Minibinder variants against an ArsR family transcriptional regulator

The target is an ArsR family transcriptional regulator from the TACK group.

Target sequence: MNEEILTNISVIFNALGNPTRLKILKIVSESSRPLHIKAISRMLKMRYTAVYRHVSILKNAGLVTIYEVGRSRVVSIAKPELINELLNFATKLT

Starting binder: HNNYSEDMSPELLAETLRYMIEDLAERVRQGLASEEDLEDLIELRRMYREQGEPYDEFDRRVEEII

Folding the sequences together gives this model.
């Protein structure tokens, strides 16, 4: 495993290493459609800017996609089968 | 590549727009909508109409709010 792959894996686990980001990822993964960030903000009782920052970290790790719809931003899970498997395995470690 | 410019399918876009409009419309009905929410509602409704979806009761209810 080369150094570049280790760096990429590190970015993924860093993105997952936060309870809020795991909650966002779970909410998005359970939705049948892209969710607007304002809805996530209301669900978590967090400010828009804080949610957007967390979503950006997830996006940079390749875990979610952000779409722009007018002035709104909506979020969908990038690789639903793989990410759900990863979360399921992590849950079994608890 | 530019992840912010990725396109939804027309069907997913229309569904997403309808959901967002319904959410904002409910906030308006409850008196919880900000000025920004109203601006977003107007913009999203225009985008939804541009998708070519049939004009129906959903559209009439939204127009009563705007």
């Amino acid at each position: 495993m080369n150094e570049e792959i280790l760096t990429n894996i590190s970015v993924i686990f860093n993105a997952l290493g936060n309870p809020t980001r795991l909650k966002i990822l779970k909410i998005v993964s359970e939705s049948s459609r892209p969710l607007h960030i304002k809805a996530i903000s209301r669900m978590l009782k967090m400010r828009y800017t804080a949610v957007y920052r967390h979503v950006s970290i997830l996006k940079n790790a390749g875990l979610v996609t952000i779409y722009e719809v007018g002035r709104s931003r909506v979020v969908s899970i990038a690789k639903p089968e793989l990410i759900n498997e990863l979360l399921n395995f992590a849950t079994k470690l608890t | 590549h530019n992840n912010y410019s990725e396109d939804m399918s027309p069907e997913l876009l229309a569904e997403t727009l309808r959901y967002m409009i319904e959410d904002l419309a409910e906030r308006v009905r409850q008196g919880l909508a900000s000025e920004e929410d109203l601006e977003d509602l107007i913009e999203l409704r225009r985008m939804y109409r541009e998708q070519g979806e049939p004009y129906d009761e959903f559209d009439r209810r939204v127009e009563e709010i705007i």

All structures and binding outcomes here are computed predictions, not measurements.

1. R18E and M20L change the binder's first helix. R18 has no lasting target contact, while M20 rests against target H36, V69 and V74. Set against the starting design, the variant is predicted to bind better, and it becomes the incumbent. L20 keeps those partners and adds target S72, while E18 stays unengaged. Binder N3 and S5 gain backbone hydrogen bonds to target G70 and E68, though binder E43 loses its salt bridge to target R71. Leucine may seat the helix better, but neither swap is tested alone.

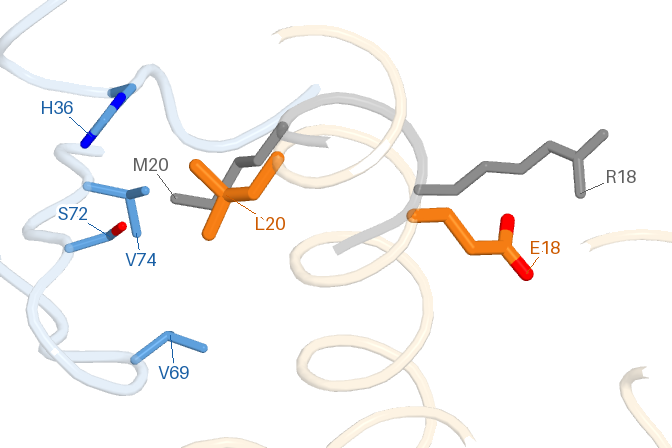
M20L and R18E with target H36, V69, S72 and V74; old side chains are gray, new ones orange and target residues blue. These views use one predicted model apiece and draw its polar contacts as dashes; the description keeps to bonds found in a majority of the models.

2. L12V shortens a first-helix residue lying against target P34 and Y67. The swap is worth a look, because it severely impairs predicted binding. V12 reaches only P34, and the binder's N-terminal loop loses hydrogen bonds to target E68 and G70. Leucine's reach to Y67 probably helps hold that loop in place.

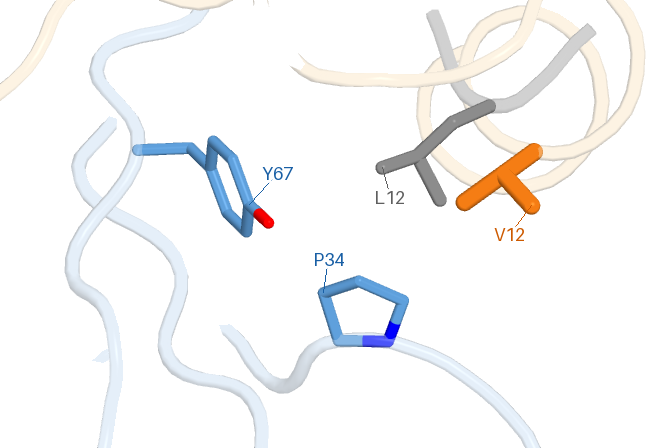
L12V with target P34 and Y67.

3. Y19V replaces a first-helix tyrosine that contacts target R33, L35 and H36 and hydrogen-bonds to the H36 backbone. In the prediction, Y19V leaves the binder holding the target less tightly. V19 retains only R33, presumably because valine offers neither the reach nor a hydroxyl.

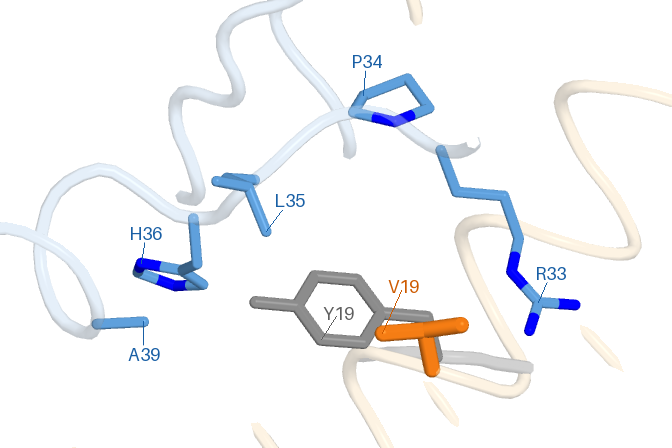
Y19V with target R33, P34, L35, H36 and A39.

4. N3E alters a loop residue whose backbone pairs with target G70, and L20M restores methionine where leucine meets target H36, V69, S72 and V74. Predicted annotation for the pair: strongly affinity-reducing. E3 loses the G70 bond, M20 misses S72, and binder S5 releases target Y67 and E68. This undoes several gains of variant 1, suggesting that L20 supports the loop, although N3E could also dislodge it.

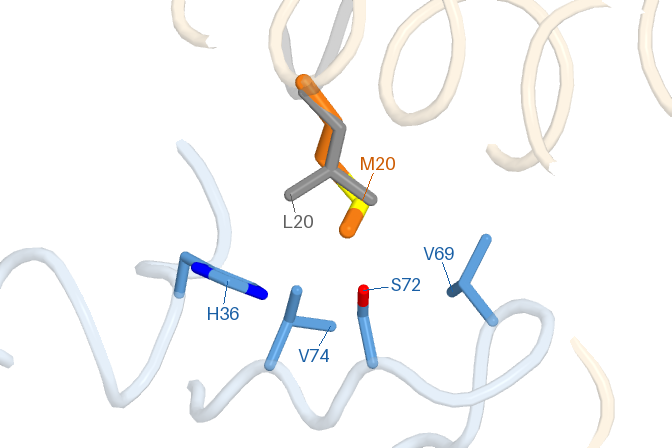
L20M with target H36, V69, S72 and V74.

5. S5K changes a loop serine that leans on target Y67 and hydrogen-bonds to the E68 backbone. E43D shortens a second-helix residue grazing target G70 and R71. Against the incumbent, the variant loses on predicted affinity. Neither new residue holds a contact, and binder N3 lets go of target G70. Lysine may be too long for a site where serine allows the backbones to meet, though E43D may contribute.

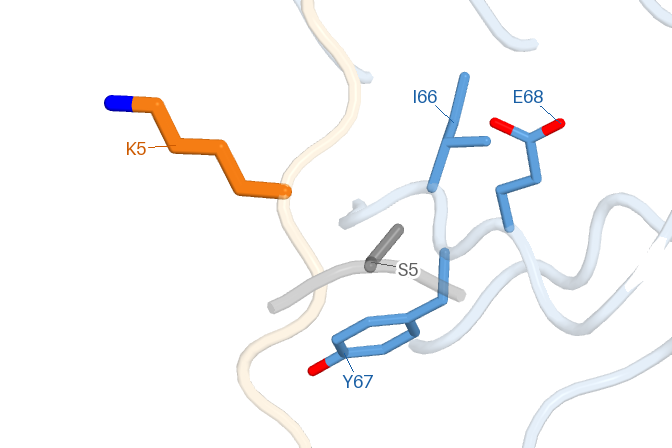
S5K with target I66, Y67 and E68.

6. Y19S removes the ring lying against target R33, L35 and H36, while L44Y enlarges a second-helix residue touching target V69. The binder bearing both is predicted to stick better than the incumbent, and replaces it. Y44 covers target V69, G70 and S72, hydrogen-bonding to the backbones of V69, R71 and S72 and to the S72 side chain. S19 keeps target R33 and bonds to the P34 backbone, while binder E18 and E22 form salt bridges with R33. Tyrosine seems suited to the turn's exposed polar groups, and serine may make room for R33, but the credit cannot be divided.

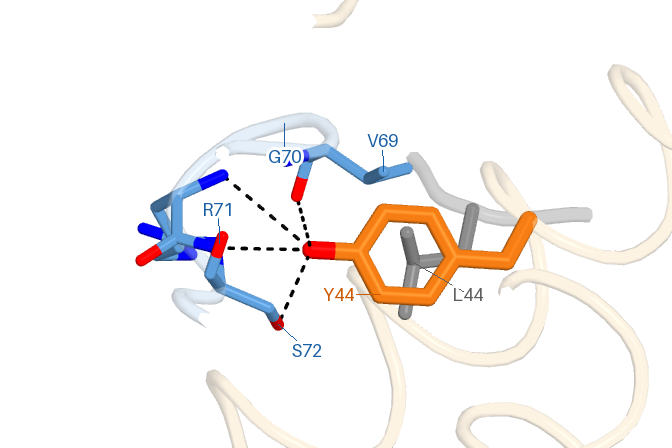
L44Y with target V69, G70, R71 and S72.

7. L17R and S19E put charges into the first helix, where L17 skims target V69 and S19 engages target R33 and P34. Set against the incumbent, the variant's computed binding is far inferior. No reliable bound arrangement emerges, so contacts cannot explain why. Arginine might disturb the binder's own packing, or glutamate might fit poorly against the target backbone.

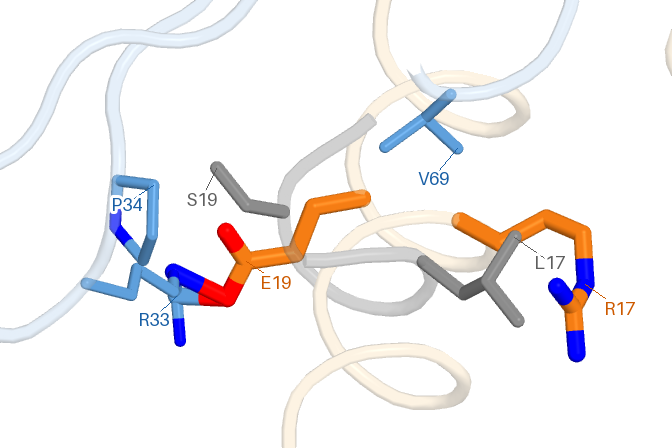
S19E and L17R with target R33, P34 and V69.

8. N2W puts a large aromatic at a loop position with no persistent target contact. The swap merits a note because it impairs modelled binding. W2 finds no steady partner either, leaving the loss unexplained.

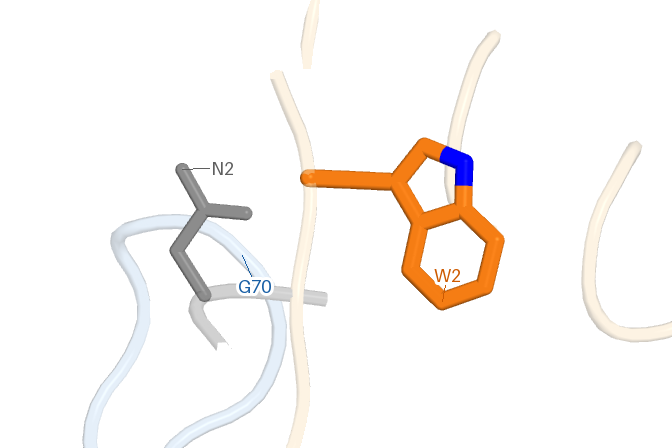
N2W with target G70, the old binder overlaid on the new pose.

9. S5R replaces the loop serine held against target Y67 and E68, and M47Y replaces a second-helix methionine touching target V69. The pair is expected to leave the binder attached far less tightly. Both new residues disengage, and binder Y44 loses contact with target G70. As with lysine, a long cation at position 5 seems to break the backbone pairing, though both cases include a second swap.

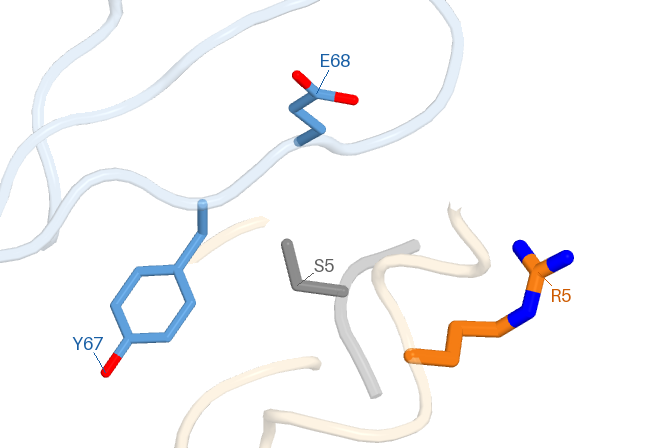
S5R with target Y67 and E68.

10. L17F changes the leucine at the edge of target V69, and S19D changes the serine beside target R33 and P34. Computed annotation for the pair: strongly affinity-reducing. The complex is too uncertain for its contacts to be read. Aspartate, like glutamate, cannot stand in for serine as a hydrogen-bond donor, but extra bulk at position 17 is an equally plausible cause.

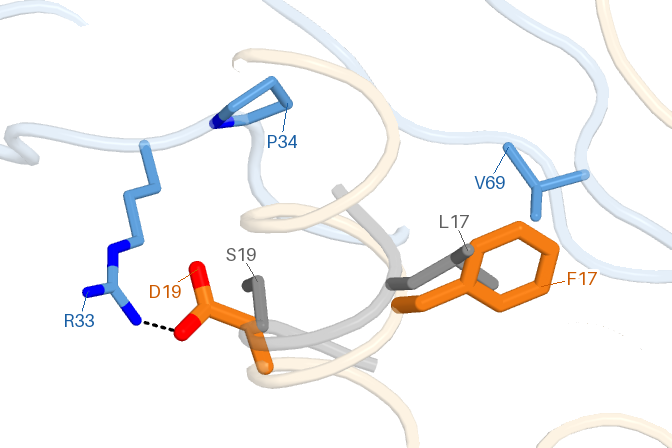
S19D and L17F with target R33, P34 and V69.

11. N2P in the loop and Q51F in the second helix change residues without stable target contacts. Against the incumbent, the variant roughly ties on predicted affinity and is not kept. Neither new residue engages the target, which is consistent with the tie.

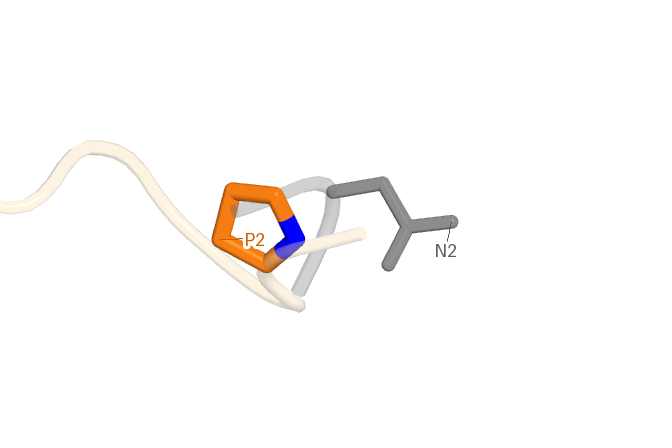
N2P, with no target residue near enough to draw.

12. T16A trims a first-helix residue resting on target P34 and V74. The binder bearing it is predicted to stick better and becomes the incumbent. A16 touches only P34, while binder E15 and E18 settle against target R33. Binder D37 loses its salt bridge to target K38, and binder M47 leaves target V69. A smaller side chain probably lets the helix sit more comfortably along the target's R33–P34 loop, and alanine also favors helices more than threonine does.

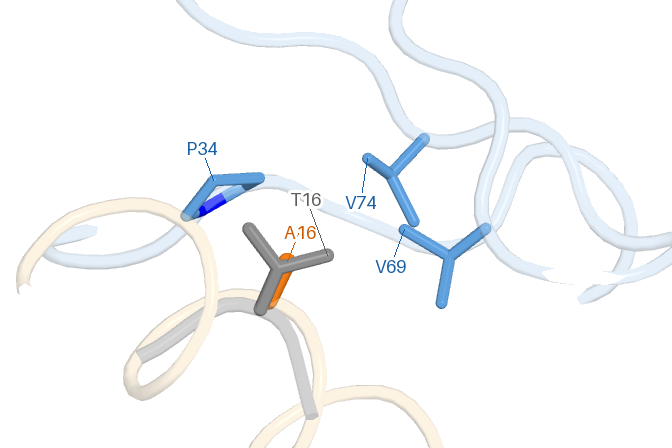
T16A with target P34, V69 and V74.

13. I21T makes a first-helix residue with no steady target partner smaller and more polar. Compared with the incumbent, the variant's predicted binding is far inferior. T21 also stays off the target, yet binder Y44 loses its packing and hydrogen bond with target V69. Isoleucine may brace the binder's helices and so position Y44 indirectly.

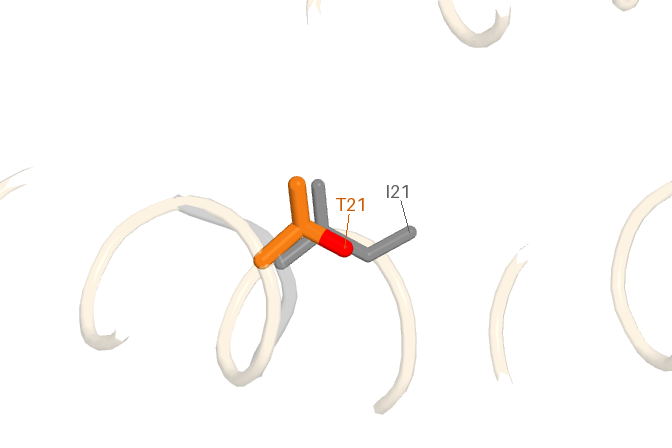
I21T, with no target residue near enough to draw.

14. L20V shortens the leucine against target H36, V69, S72 and V74, and Y44L removes the tyrosine bonded to the target's V69–S72 turn. The pair is notable because it greatly impairs predicted binding. V20 no longer reaches V69 or V74, and L44 touches only V69, without hydrogen bonds. Either loss could account for the drop.

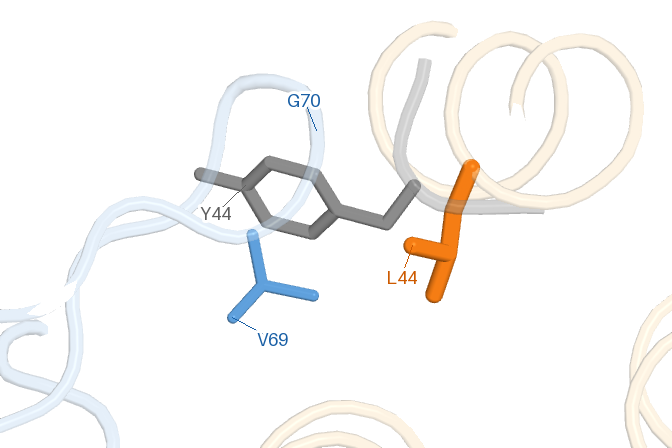
Y44L with target V69 and G70, the old binder overlaid on the new pose.

15. E15L removes the charge from a first-helix residue lying along target R33. By prediction, it leaves the binder holding about as tightly, and the incumbent stays. L15 keeps the R33 contact, which apparently depends on side-chain carbons more than on charge.

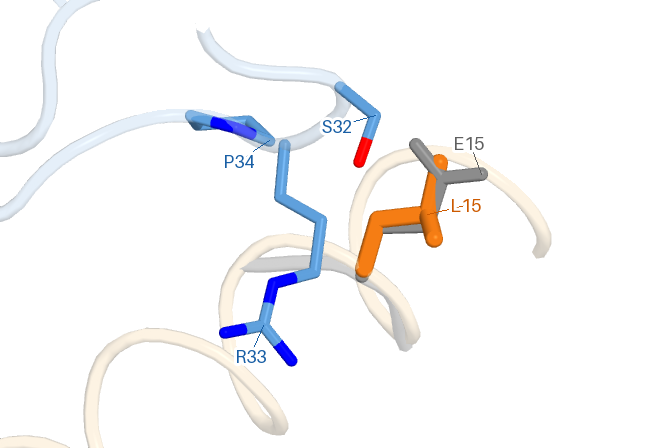
E15L with target S32, R33 and P34.

16. D37E lengthens a second-helix acid that only brushes target K38. Predicted annotation for D37E: about affinity-neutral, so it is not adopted. E37 brushes target R42 instead, and exchanging one marginal contact for another likely matters little.

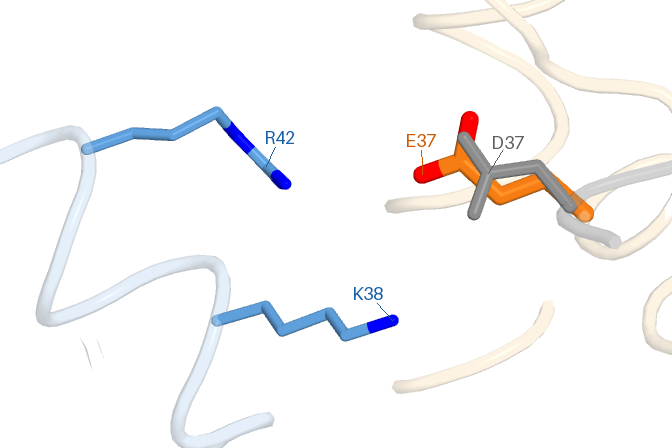
D37E with target K38 and R42.

17. A16I enlarges the alanine touching target P34. Against the incumbent, the variant loses on computed affinity. I16 reaches target P34, Y67, V69 and V74, but binder S5 and D7 come off Y67, and binder L12 comes off P34. The added bulk seems to displace its neighbors, which fits alanine also outdoing the branched threonine.

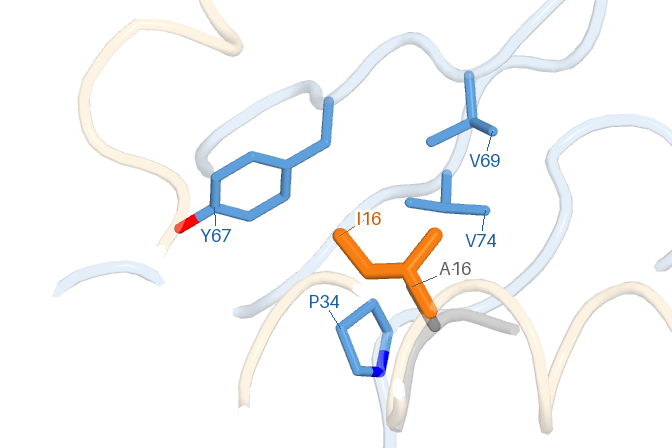
A16I with target P34, Y67, V69 and V74.

18. N3L changes the loop residue whose backbone bonds to target G70. The binder bearing it is predicted to stick about as well as the incumbent, which is retained. L3 preserves the bond, so asparagine's side chain appears dispensable, although the bond disappears in the variant containing E3.

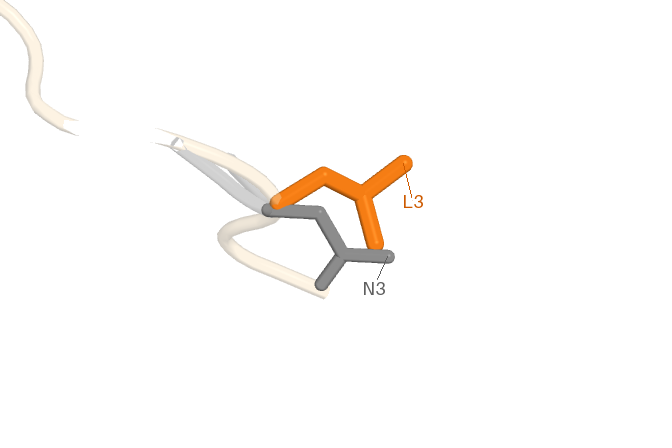
N3L, with no target residue near enough to draw.

The best design is variant 12, which carries T16A, R18E, Y19S, M20L and L44Y. It is predicted to bind far better than the start, with a confidently modelled interface.

Final binder: HNNYSEDMSPELLAEALESLIEDLAERVRQGLASEEDLEDLIEYRRMYREQGEPYDEFDRRVEEII

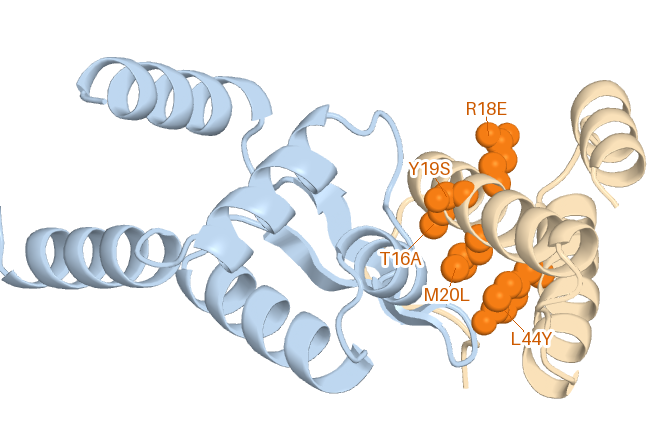
The final complex, with the target pale blue, the binder pale orange and side chains that differ from the start as orange spheres.

The predictions favor a binder that grips both the target's Y67–V74 hairpin and its R33–H36 loop. On the binder, they favor leucines at 12 and 20 for hydrophobic reach, a small alanine at 16, and tyrosine at 44 to hydrogen-bond into the hairpin turn, together with serine at 19. Binder positions 3 and 5 pair backbone to backbone with target G70 and E68, with a compact serine preferred at 5. Around this center, binder acids meet target arginines: E18 and E22 at R33, D23 at R42, and E36, E39 and D40 at R71.

The predictions disfavor valine at binder positions 12 and 19, branched bulk at 16, tryptophan at 2, and threonine in place of I21, even though those last two positions make no steady target contact. Paired swaps also caution against long cations at 5, acids at 19, larger residues at 17, and methionine or valine at 20, without isolating any of them.